The target was an archaeal NFACT RNA-binding domain-containing protein.

Target sequence: MKFREILTDRGTIIFAGRNARNNEELVKQARKEEEVFHTDAPGSPFVNIKGKVCREDLKKAAIFCAAYSKDWKKNKSDIVVHRFKGKDIYKDTGMKIGTFGVKKLKSIKVKKKDIQEFLKRWEVI

Starting nanobody, numbered sequentially along the chain: QVQLQESGGGLVQPGGSLRLSCAASGFTFSSYWMSWVRQAPGEGREWVSDISKDGSETYYADSVKGRFTIARDNVKNTLYLLMDSLKSDDTAVYYCARGIVLSSSDGGKTYWGQGTQVTVSS

Modelled complex:
């Protein structure tokens, strides 16, 4: 199964996982210094920006992450999204498929209207 | 049964200091990364700090770096947060967590304490 994908105006590829197994593959292919995103609430895709990023890419990826989360589907409100590096993701014994420990995360508040605008403008493959 | 109990919060003036404690039971404390997370009124939870299993690695959010110190005592099964140079923006409920766990489904669980209130006000 392929990742969800967007290509930003600057030519940056952003991937999002589709299900638990697909999120395992997404995390596995994320490079050490690449940015990864997940909502504060469970039921979020993991999102990975390929390569070096600018501030606009970070915002876009956070919105992408929120837009495909269970938190958005249920609440339709502002969403806290966490951002971290590929190297700061770990898997302890007993963690289920699509579940990871994370350290050194940063938080981004994604506004409801930005999620709505993203869904109107971006046709995600 | 995993239990985490925070204490040491209170009212303090800007520039003041507090020491938070988190007593852990029901699991092998030294086998887990531990974290502090805070939540201001009307906001989502904000990660504050992590500490590795043996305490050799510590990490801080930019907003608290240089002011807060995380520590652990694996003999007493206790996590600490030393907070210095407190600002009004630090006002929040502070939770300790047994690692931060994120899941694409409902499969993972981060264990949280009940929280301790820190209020920074003149």
């Amino acid at each position: 199964m392929k990742f969800r994908e967007i290509l930003t105006d600057r030519g940056t590829i952003i991937f999002a996982g589709r299900n638990a197994r697909n999120n395992e593959e997404l995390v596995k292919q994320a490079r050490k210094e690449e940015e990864v995103f997940h909502t504060d609430a469970p039921g979020s895709p993991f999102v990975n920006i390929k390569g070096k990023v600018c501030r606009e890419d970070l915002k876009k990826a956070a919105i992408f992450c929120a837009a495909y989360s269970k938190d958005w589907k249920k609440n339709k409100s502002d969403i806290v999204v966490h951002r971290f590096k590929g190297k700061d993701i770990y898997k302890d014994t007993g963690m289920k498929i699509g579940t990871f420990g994370v350290k050194k995360l940063k938080s981004i508040k994604v506004k409801k209207k930005d999620i709505q605008e993203f869904l109107k403008r971006w046709e995600v493959i | 049964q995993v239990q985490l109990q925070e204490s040491g919060g209170g009212l303090v003036q800007p520039g003041g200091s507090l020491r938070l404690s988190c007593a852990a039971s029901g699991f092998t404390f030294s086998s887990y990364w531990m974290s502090w997370v805070r939540q201001a009124p009307g906001e989502g939870r904000e990660w504050v700090s992590d500490i590795s299993k043996d305490g050799s690695e510590t990490y801080y959010a930019d907003s608290v770096k240089g002011r807060f110190t995380i520590a652990r005592d694996n003999v007493k099964n206790t996590l600490y947060l030393l907070m210095d140079s407190l600002k009004s923006d630090d006002t929040a409920v502070y939770y300790c967590a047994r690692g931060i766990v994120l899941s694409s489904s409902d499969g993972g669980k981060t264990y949280w304490g009940q929280g301790t209130q820190v209020t920074v006000s003149s």

All structures and binding effects were computed, not measured, and may be mistaken.

## Variant 1

The binder swaps E57D, G99A and S104A left the predicted hold on the target far looser than that of the starting design, which remained the template. E57 and G99 had made little or no contact, whereas S104, in CDR3, had rested against target N23 and F46 and hydrogen-bonded to target G98. Alanine removed its hydroxyl, a plausible cost, but the variant had no reliable pose in which to check this.

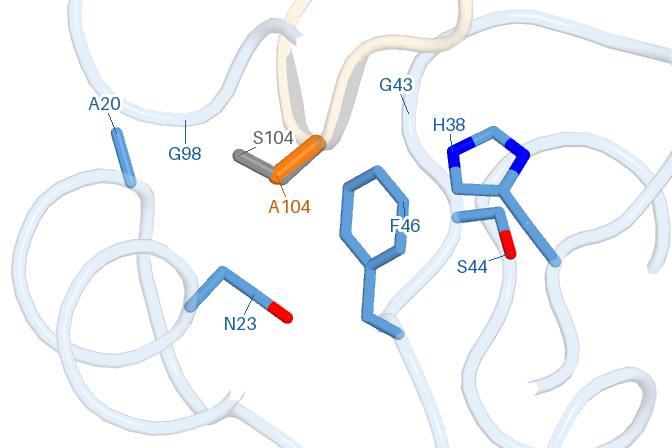
S104A near target N23, F46 and G98, with the old side chain gray, the new one orange and target residues blue. These views use one predicted model apiece and draw its polar contacts as dashes; a bond that most other predictions lack is treated as absent in the text.

## Variant 2

According to the prediction, I100F, L102Y and S103D made the binder far worse at holding the target. All three original residues had tied CDR3 to the target through backbone hydrogen bonds, and L102 had nestled among target H38, F46, F84 and V102. No dependable pose emerged; two aromatic rings and a new charge may have overloaded this closely fitted segment.

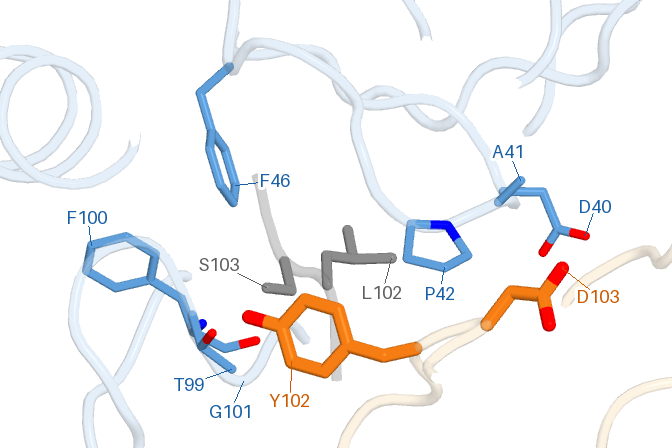
L102Y and S103D, overlaid on the template's pose, near target F46, T99 and F100.

## Variant 3

For V101Y with S103T, the verdict was much poorer predicted binding. In CDR3, V101 had only grazed the target, while S103 had hydrogen-bonded to target H38, G43 and T99. Threonine retained a hydroxyl, so its extra methyl group or the bulky tyrosine may have crowded the loop, although the variant could not be placed with confidence.

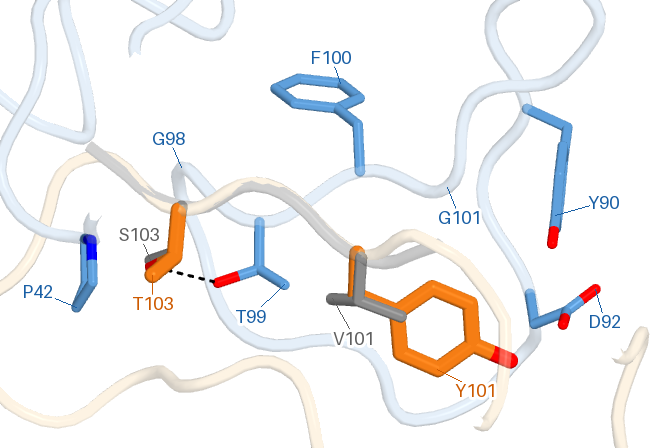
S103T and V101Y near target T99, F100 and G101.

## Variant 4

The predicted effect of E57M, S104Y and G107P was far weaker binding. Tyrosine put a large ring where binder S104 had fitted beside target N23 and F46, and proline constrained a flexible CDR3 position near target K96 and T99. Either seemed a likelier cause than the swap at the unengaged E57 in CDR2, but the new contacts were uncertain.

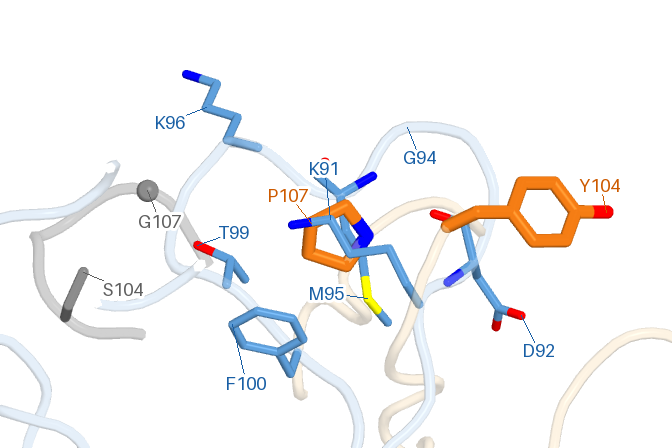
S104Y and G107P, overlaid on the template's pose, near target M95, K96 and T99.

## Variant 5

L102G, S104T and G108E left the modelled hold far looser than the template's, with no trustworthy pose. Glycine removed the leucine side chain from the hydrophobic patch around target F46 and F84, presumably leaving a gap. Branching at binder position 104, or the new charge near target T99, could also have contributed.

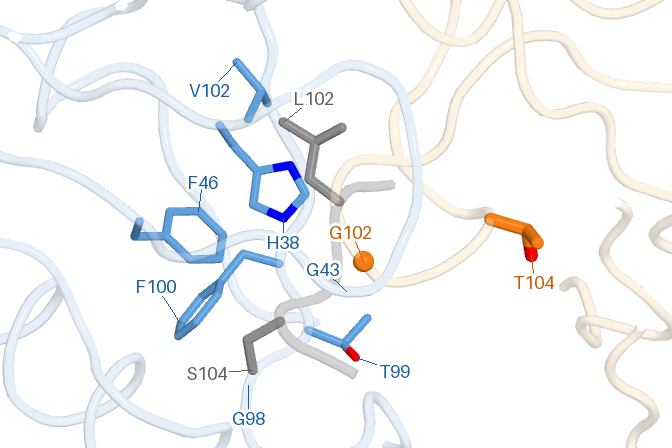
L102G and S104T near target H38, F46, G98 and V102.

## Variant 6

By the prediction, L102Y, S103M and S104H made the binder much less able to hold the target. Three consecutive CDR3 residues grew larger, and the serine hydroxyls that had bonded to target T99 and G98 disappeared. The pose was unresolved, but the result suggested limited room along this stretch.

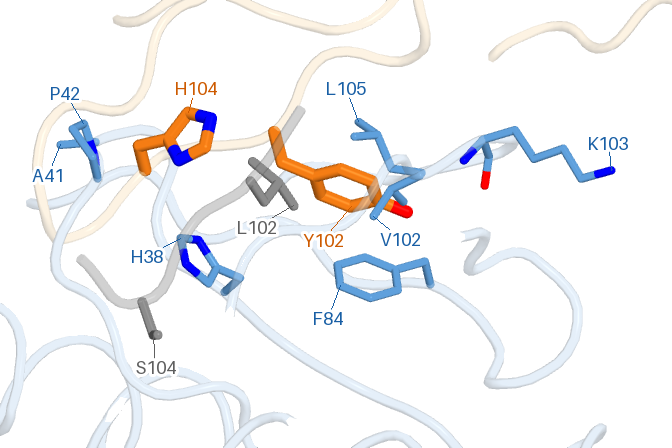
L102Y and S104H, overlaid on the template's pose, near target H38, F84 and V102.

## Variant 7

The variant with W33N, S104L and G108N was predicted to bind far worse. In CDR1, W33 had lain against target Y90 and K103, a surface that the short asparagine would probably cover poorly. Leucine also could not supply the side-chain hydrogen bond of binder S104. No credible pose was obtained, and these possible costs could not be separated.

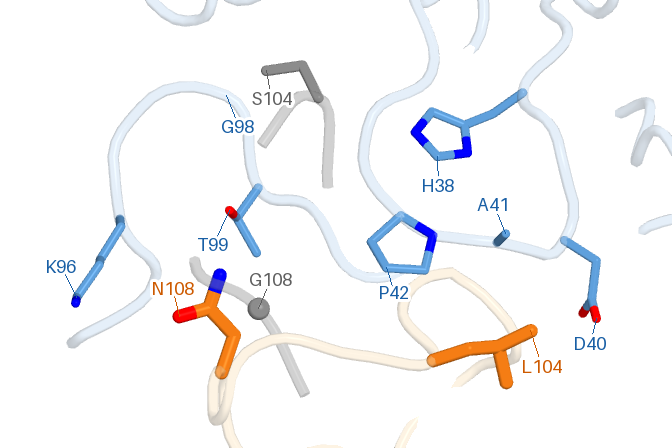
S104L and G108N, overlaid on the template's pose, near target P42, G98 and T99.

## Variant 8

The predicted effect of S105D and G108A was weaker binding, so the starting design was still the template. In CDR3, S105 had shared a backbone hydrogen bond with target G43, and G108 had brushed target T99. The variant's placement was uncertain, and these sparse contacts did not explain the decline.

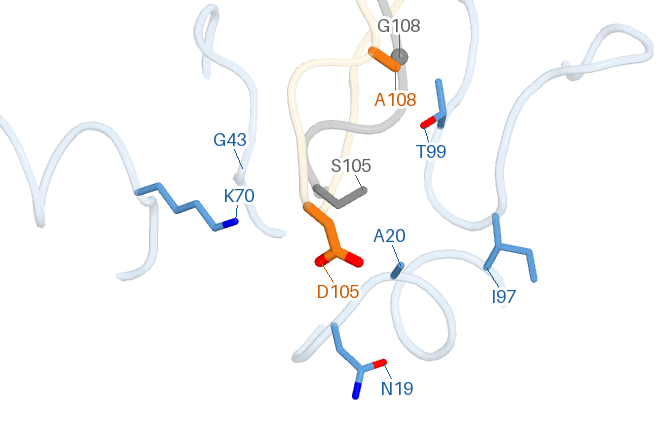
S105D and G108A near target G43, K70 and T99.

## Variant 9

W33R, S105D and D106P left the predicted hold far tighter, and this variant became the template. Like tryptophan, R33 lay against target Y90 and K103. Arginine offers a long chain and a flat end group suited to aromatic neighbours, although here it also brought positive charge close to the lysine. In CDR3, D105 lost the backbone bond to target G43, and P106 gave up the salt bridge to target K70.

Elsewhere, binder S104 exchanged packing against target N23 for a hydrogen bond and gained contact with target A20. Binder Y59 reached target K103, while binder D50 lost its bond to the backbone of target K104. Proline may have steadied the loop in a useful shape, but the mixed contact changes did not clearly explain so large a gain, and no swap could be credited alone.

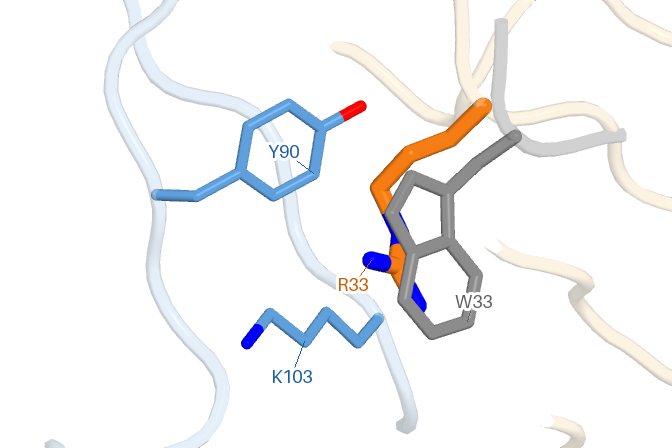
W33R beside target Y90 and K103.

## Variant 10

According to the prediction, G107N and G108A made the binder better at holding the target, and both were carried into the template. N107, like the glycine before it, had no stable partner, and A108 only skimmed target P42. Binder P106 gained packing against target G43, while binder I100 lost packing against target V102. Replacing two glycines may have reduced the flexibility of CDR3. G108A had also appeared in the poorer variant 8, so it was no guarantee of improvement.

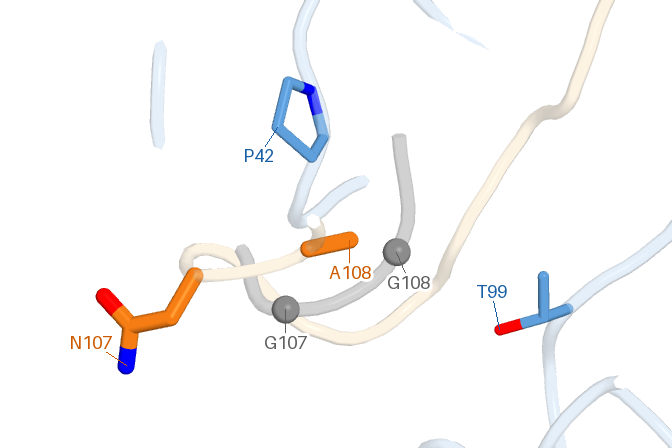
G108A and G107N near target P42 and T99.

## Variant 11

With R33W and L102V, the result was far poorer computed binding than the new template's. Tryptophan kept the contacts with target Y90 and K103, although binder D50 no longer rested on that lysine. Valine stayed in the hydrophobic patch and kept the backbone bond, trading packing against target H82 for target F100. Its shorter side chain may have filled the site less well, but the loss of arginine could equally have mattered.

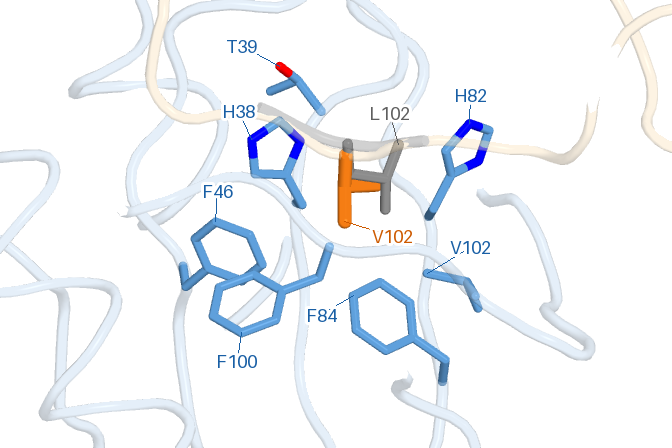
L102V among target H38, F46, H82, F84 and F100.

## Variant 12

The expected effect of R33I and G99M was that binding became far weaker. Binder R33 had lain against target Y90, and binder G99 had just reached the same ring. A branched isoleucine and a long methionine may have fitted poorly around it, though no reliable pose was available to show this.

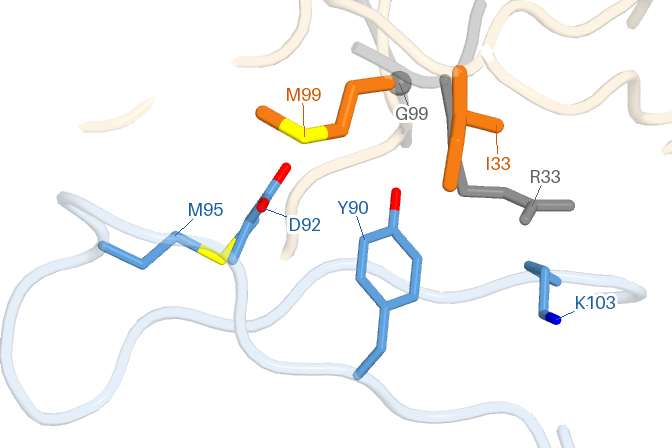
R33I and G99M near target Y90, D92 and K103.

## Variant 13

Y32T and P106V left the modelled hold much looser than the template's. In CDR1, threonine lost the tyrosine's faint contact with target D92, and the salt bridge from binder K53 to that aspartate also disappeared. V106 still met target K70 but no longer packed against target G43. A new salt bridge between binder E43 and target K109 apparently did not make up for these losses.

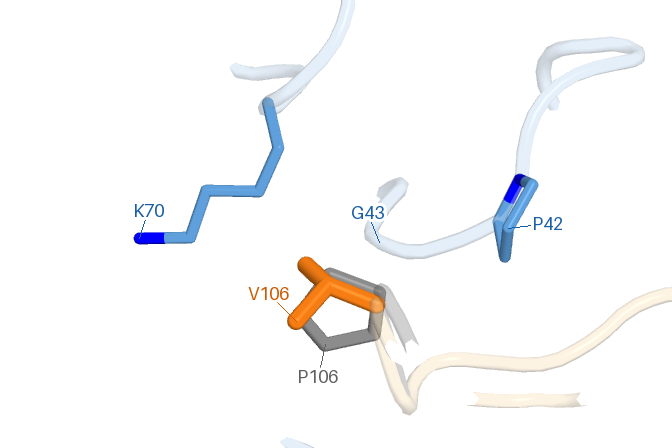
P106V near target P42, G43 and K70.

## Variant 14

In the prediction, R33W, L102F and S103D made the binder far worse at holding the target. W33 kept arginine's packing partners, and F102 kept leucine's while adding target L105. D103 formed a salt bridge with target K96 but lost the hydrogen bond from its backbone to target H38. The added contacts thus gave no net benefit, perhaps because of crowding, the cost of partly burying a carboxylate, or the missing arginine.

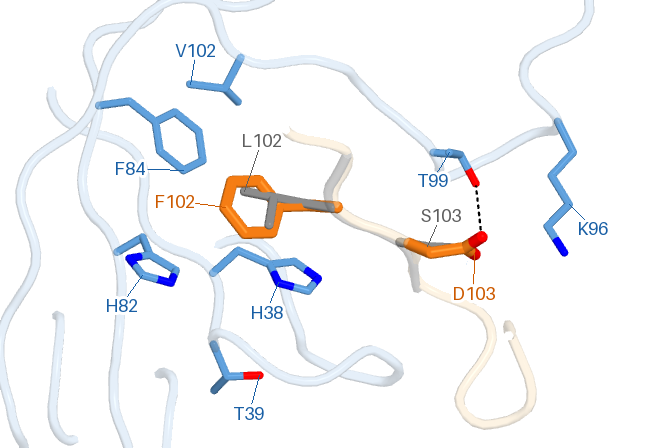
L102F and S103D near target H38, F84, K96 and T99.

## Variant 15

The variant carrying V101H, S103L and P106D was predicted to bind much worse, and it had no convincing pose. Leucine could not reproduce the hydroxyl bond from binder S103 to target T99, histidine enlarged a lightly engaged position, and aspartate removed the proline beside target G43 and K70. The serine was a reasonable suspect, since every variant replacing it had fared poorly.

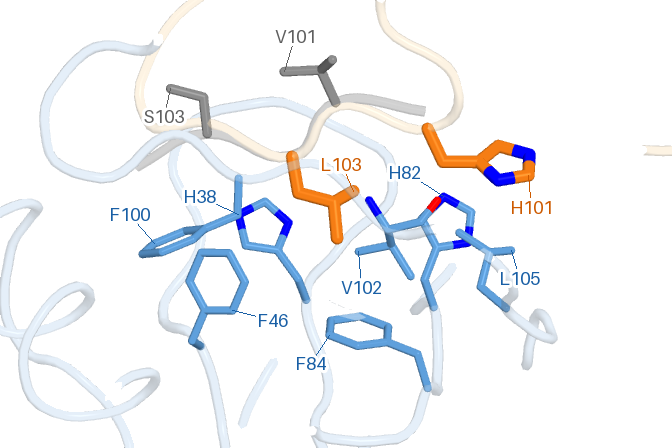
S103L and V101H near target H38, F46 and F100.

## Variant 16

The expected effect of D50S and P106D was binding neither appreciably stronger nor weaker, and the template was retained. In CDR2, S50 replaced packing against target K103 with a hydrogen bond to its backbone. D106 lost packing against target G43 but still lay against target K70 and formed a salt bridge with target K74. Aspartate may therefore be an acceptable alternative to proline beside these lysines, unless the two swaps offset each other.

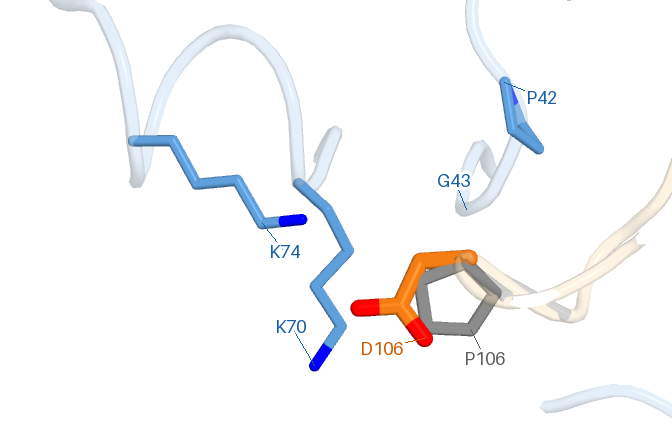
P106D near target G43, K70 and K74.

## Variant 17

S31D, R33W and N107G left the predicted hold far looser. Binder positions 31 and 107 had no lasting target contact before or after, and tryptophan again met target Y90 and K103. Binder G42, R45 and D50 even gained hydrogen bonds, to target K109, S107 and K104 respectively. The contacts did not account for the decline.

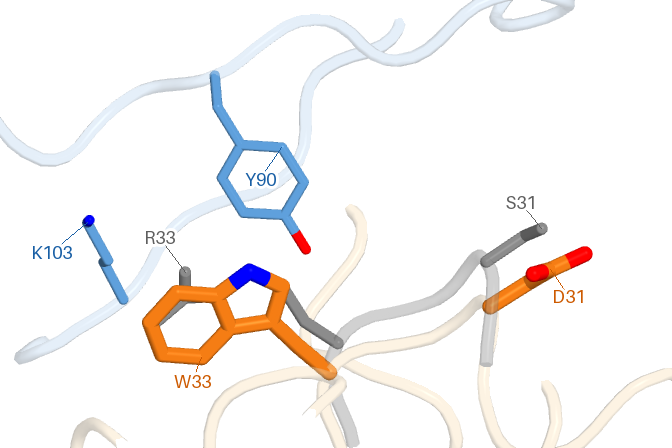
R33W and S31D, shown with target Y90 and K103.

## Variant 18

According to the prediction, R33W and A108G made the binder far worse at holding the target. W33 packed against target K103 but not Y90, and binder Y59 lost its packing against that lysine. G108, like alanine, only grazed target P42. Every return to tryptophan had accompanied a large decline, which pointed to a preference for arginine, although that swap was never tested alone.

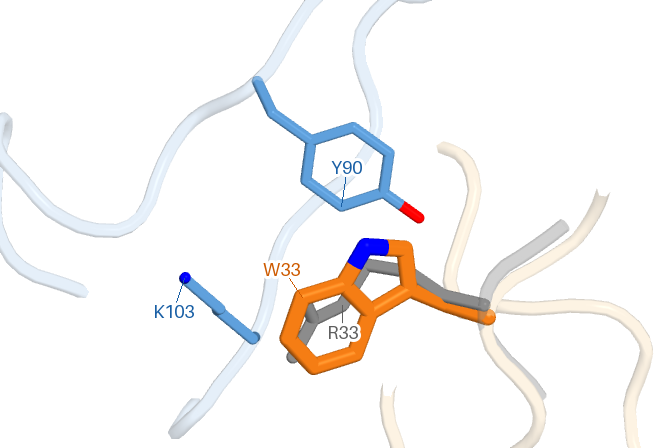
R33W near target Y90 and K103.

## What the predictions favored

The best design was variant 10, which carried W33R, S105D, D106P, G107N and G108A and was predicted to bind far better than the starting nanobody.

Final sequence: QVQLQESGGGLVQPGGSLRLSCAASGFTFSSYRMSWVRQAPGEGREWVSDISKDGSETYYADSVKGRFTIARDNVKNTLYLLMDSLKSDDTAVYYCARGIVLSSDPNAKTYWGQGTQVTVSS

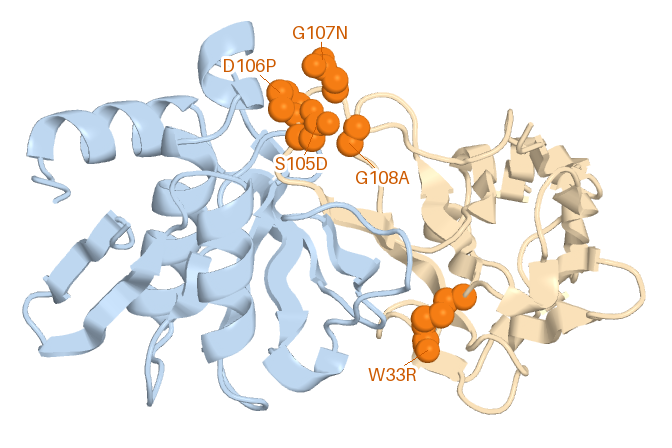
The final complex, with the target pale blue, the binder pale orange and side chains that differ from the start as orange spheres.

CDR3 carried the core of the modelled interface, where I100, L102, S103 and S104 paired their backbones with target V102, F100, G43 and G98 respectively. The predictions favored a medium-sized hydrophobic leucine at 102, against target H38, F46, H82 and F84, and small hydroxyl-bearing serines at 103 and 104, bonded to target T99 and N23. Around this core, binder R45 and K53 supplied positive charges for target D40 and D92, while the aromatic W47 and Y59 covered the target stretch from K103 to L105.

The predictions also favored arginine at binder position 33, proline or possibly aspartate at 106, and asparagine and alanine over two glycines at 107 and 108. Because swaps always came in groups, each preference remained an inference. The changes to avoid appeared to be shrinking L102 or making it aromatic, replacing S103 or S104, enlarging G99 or V101, and exchanging R33 for a hydrophobic residue.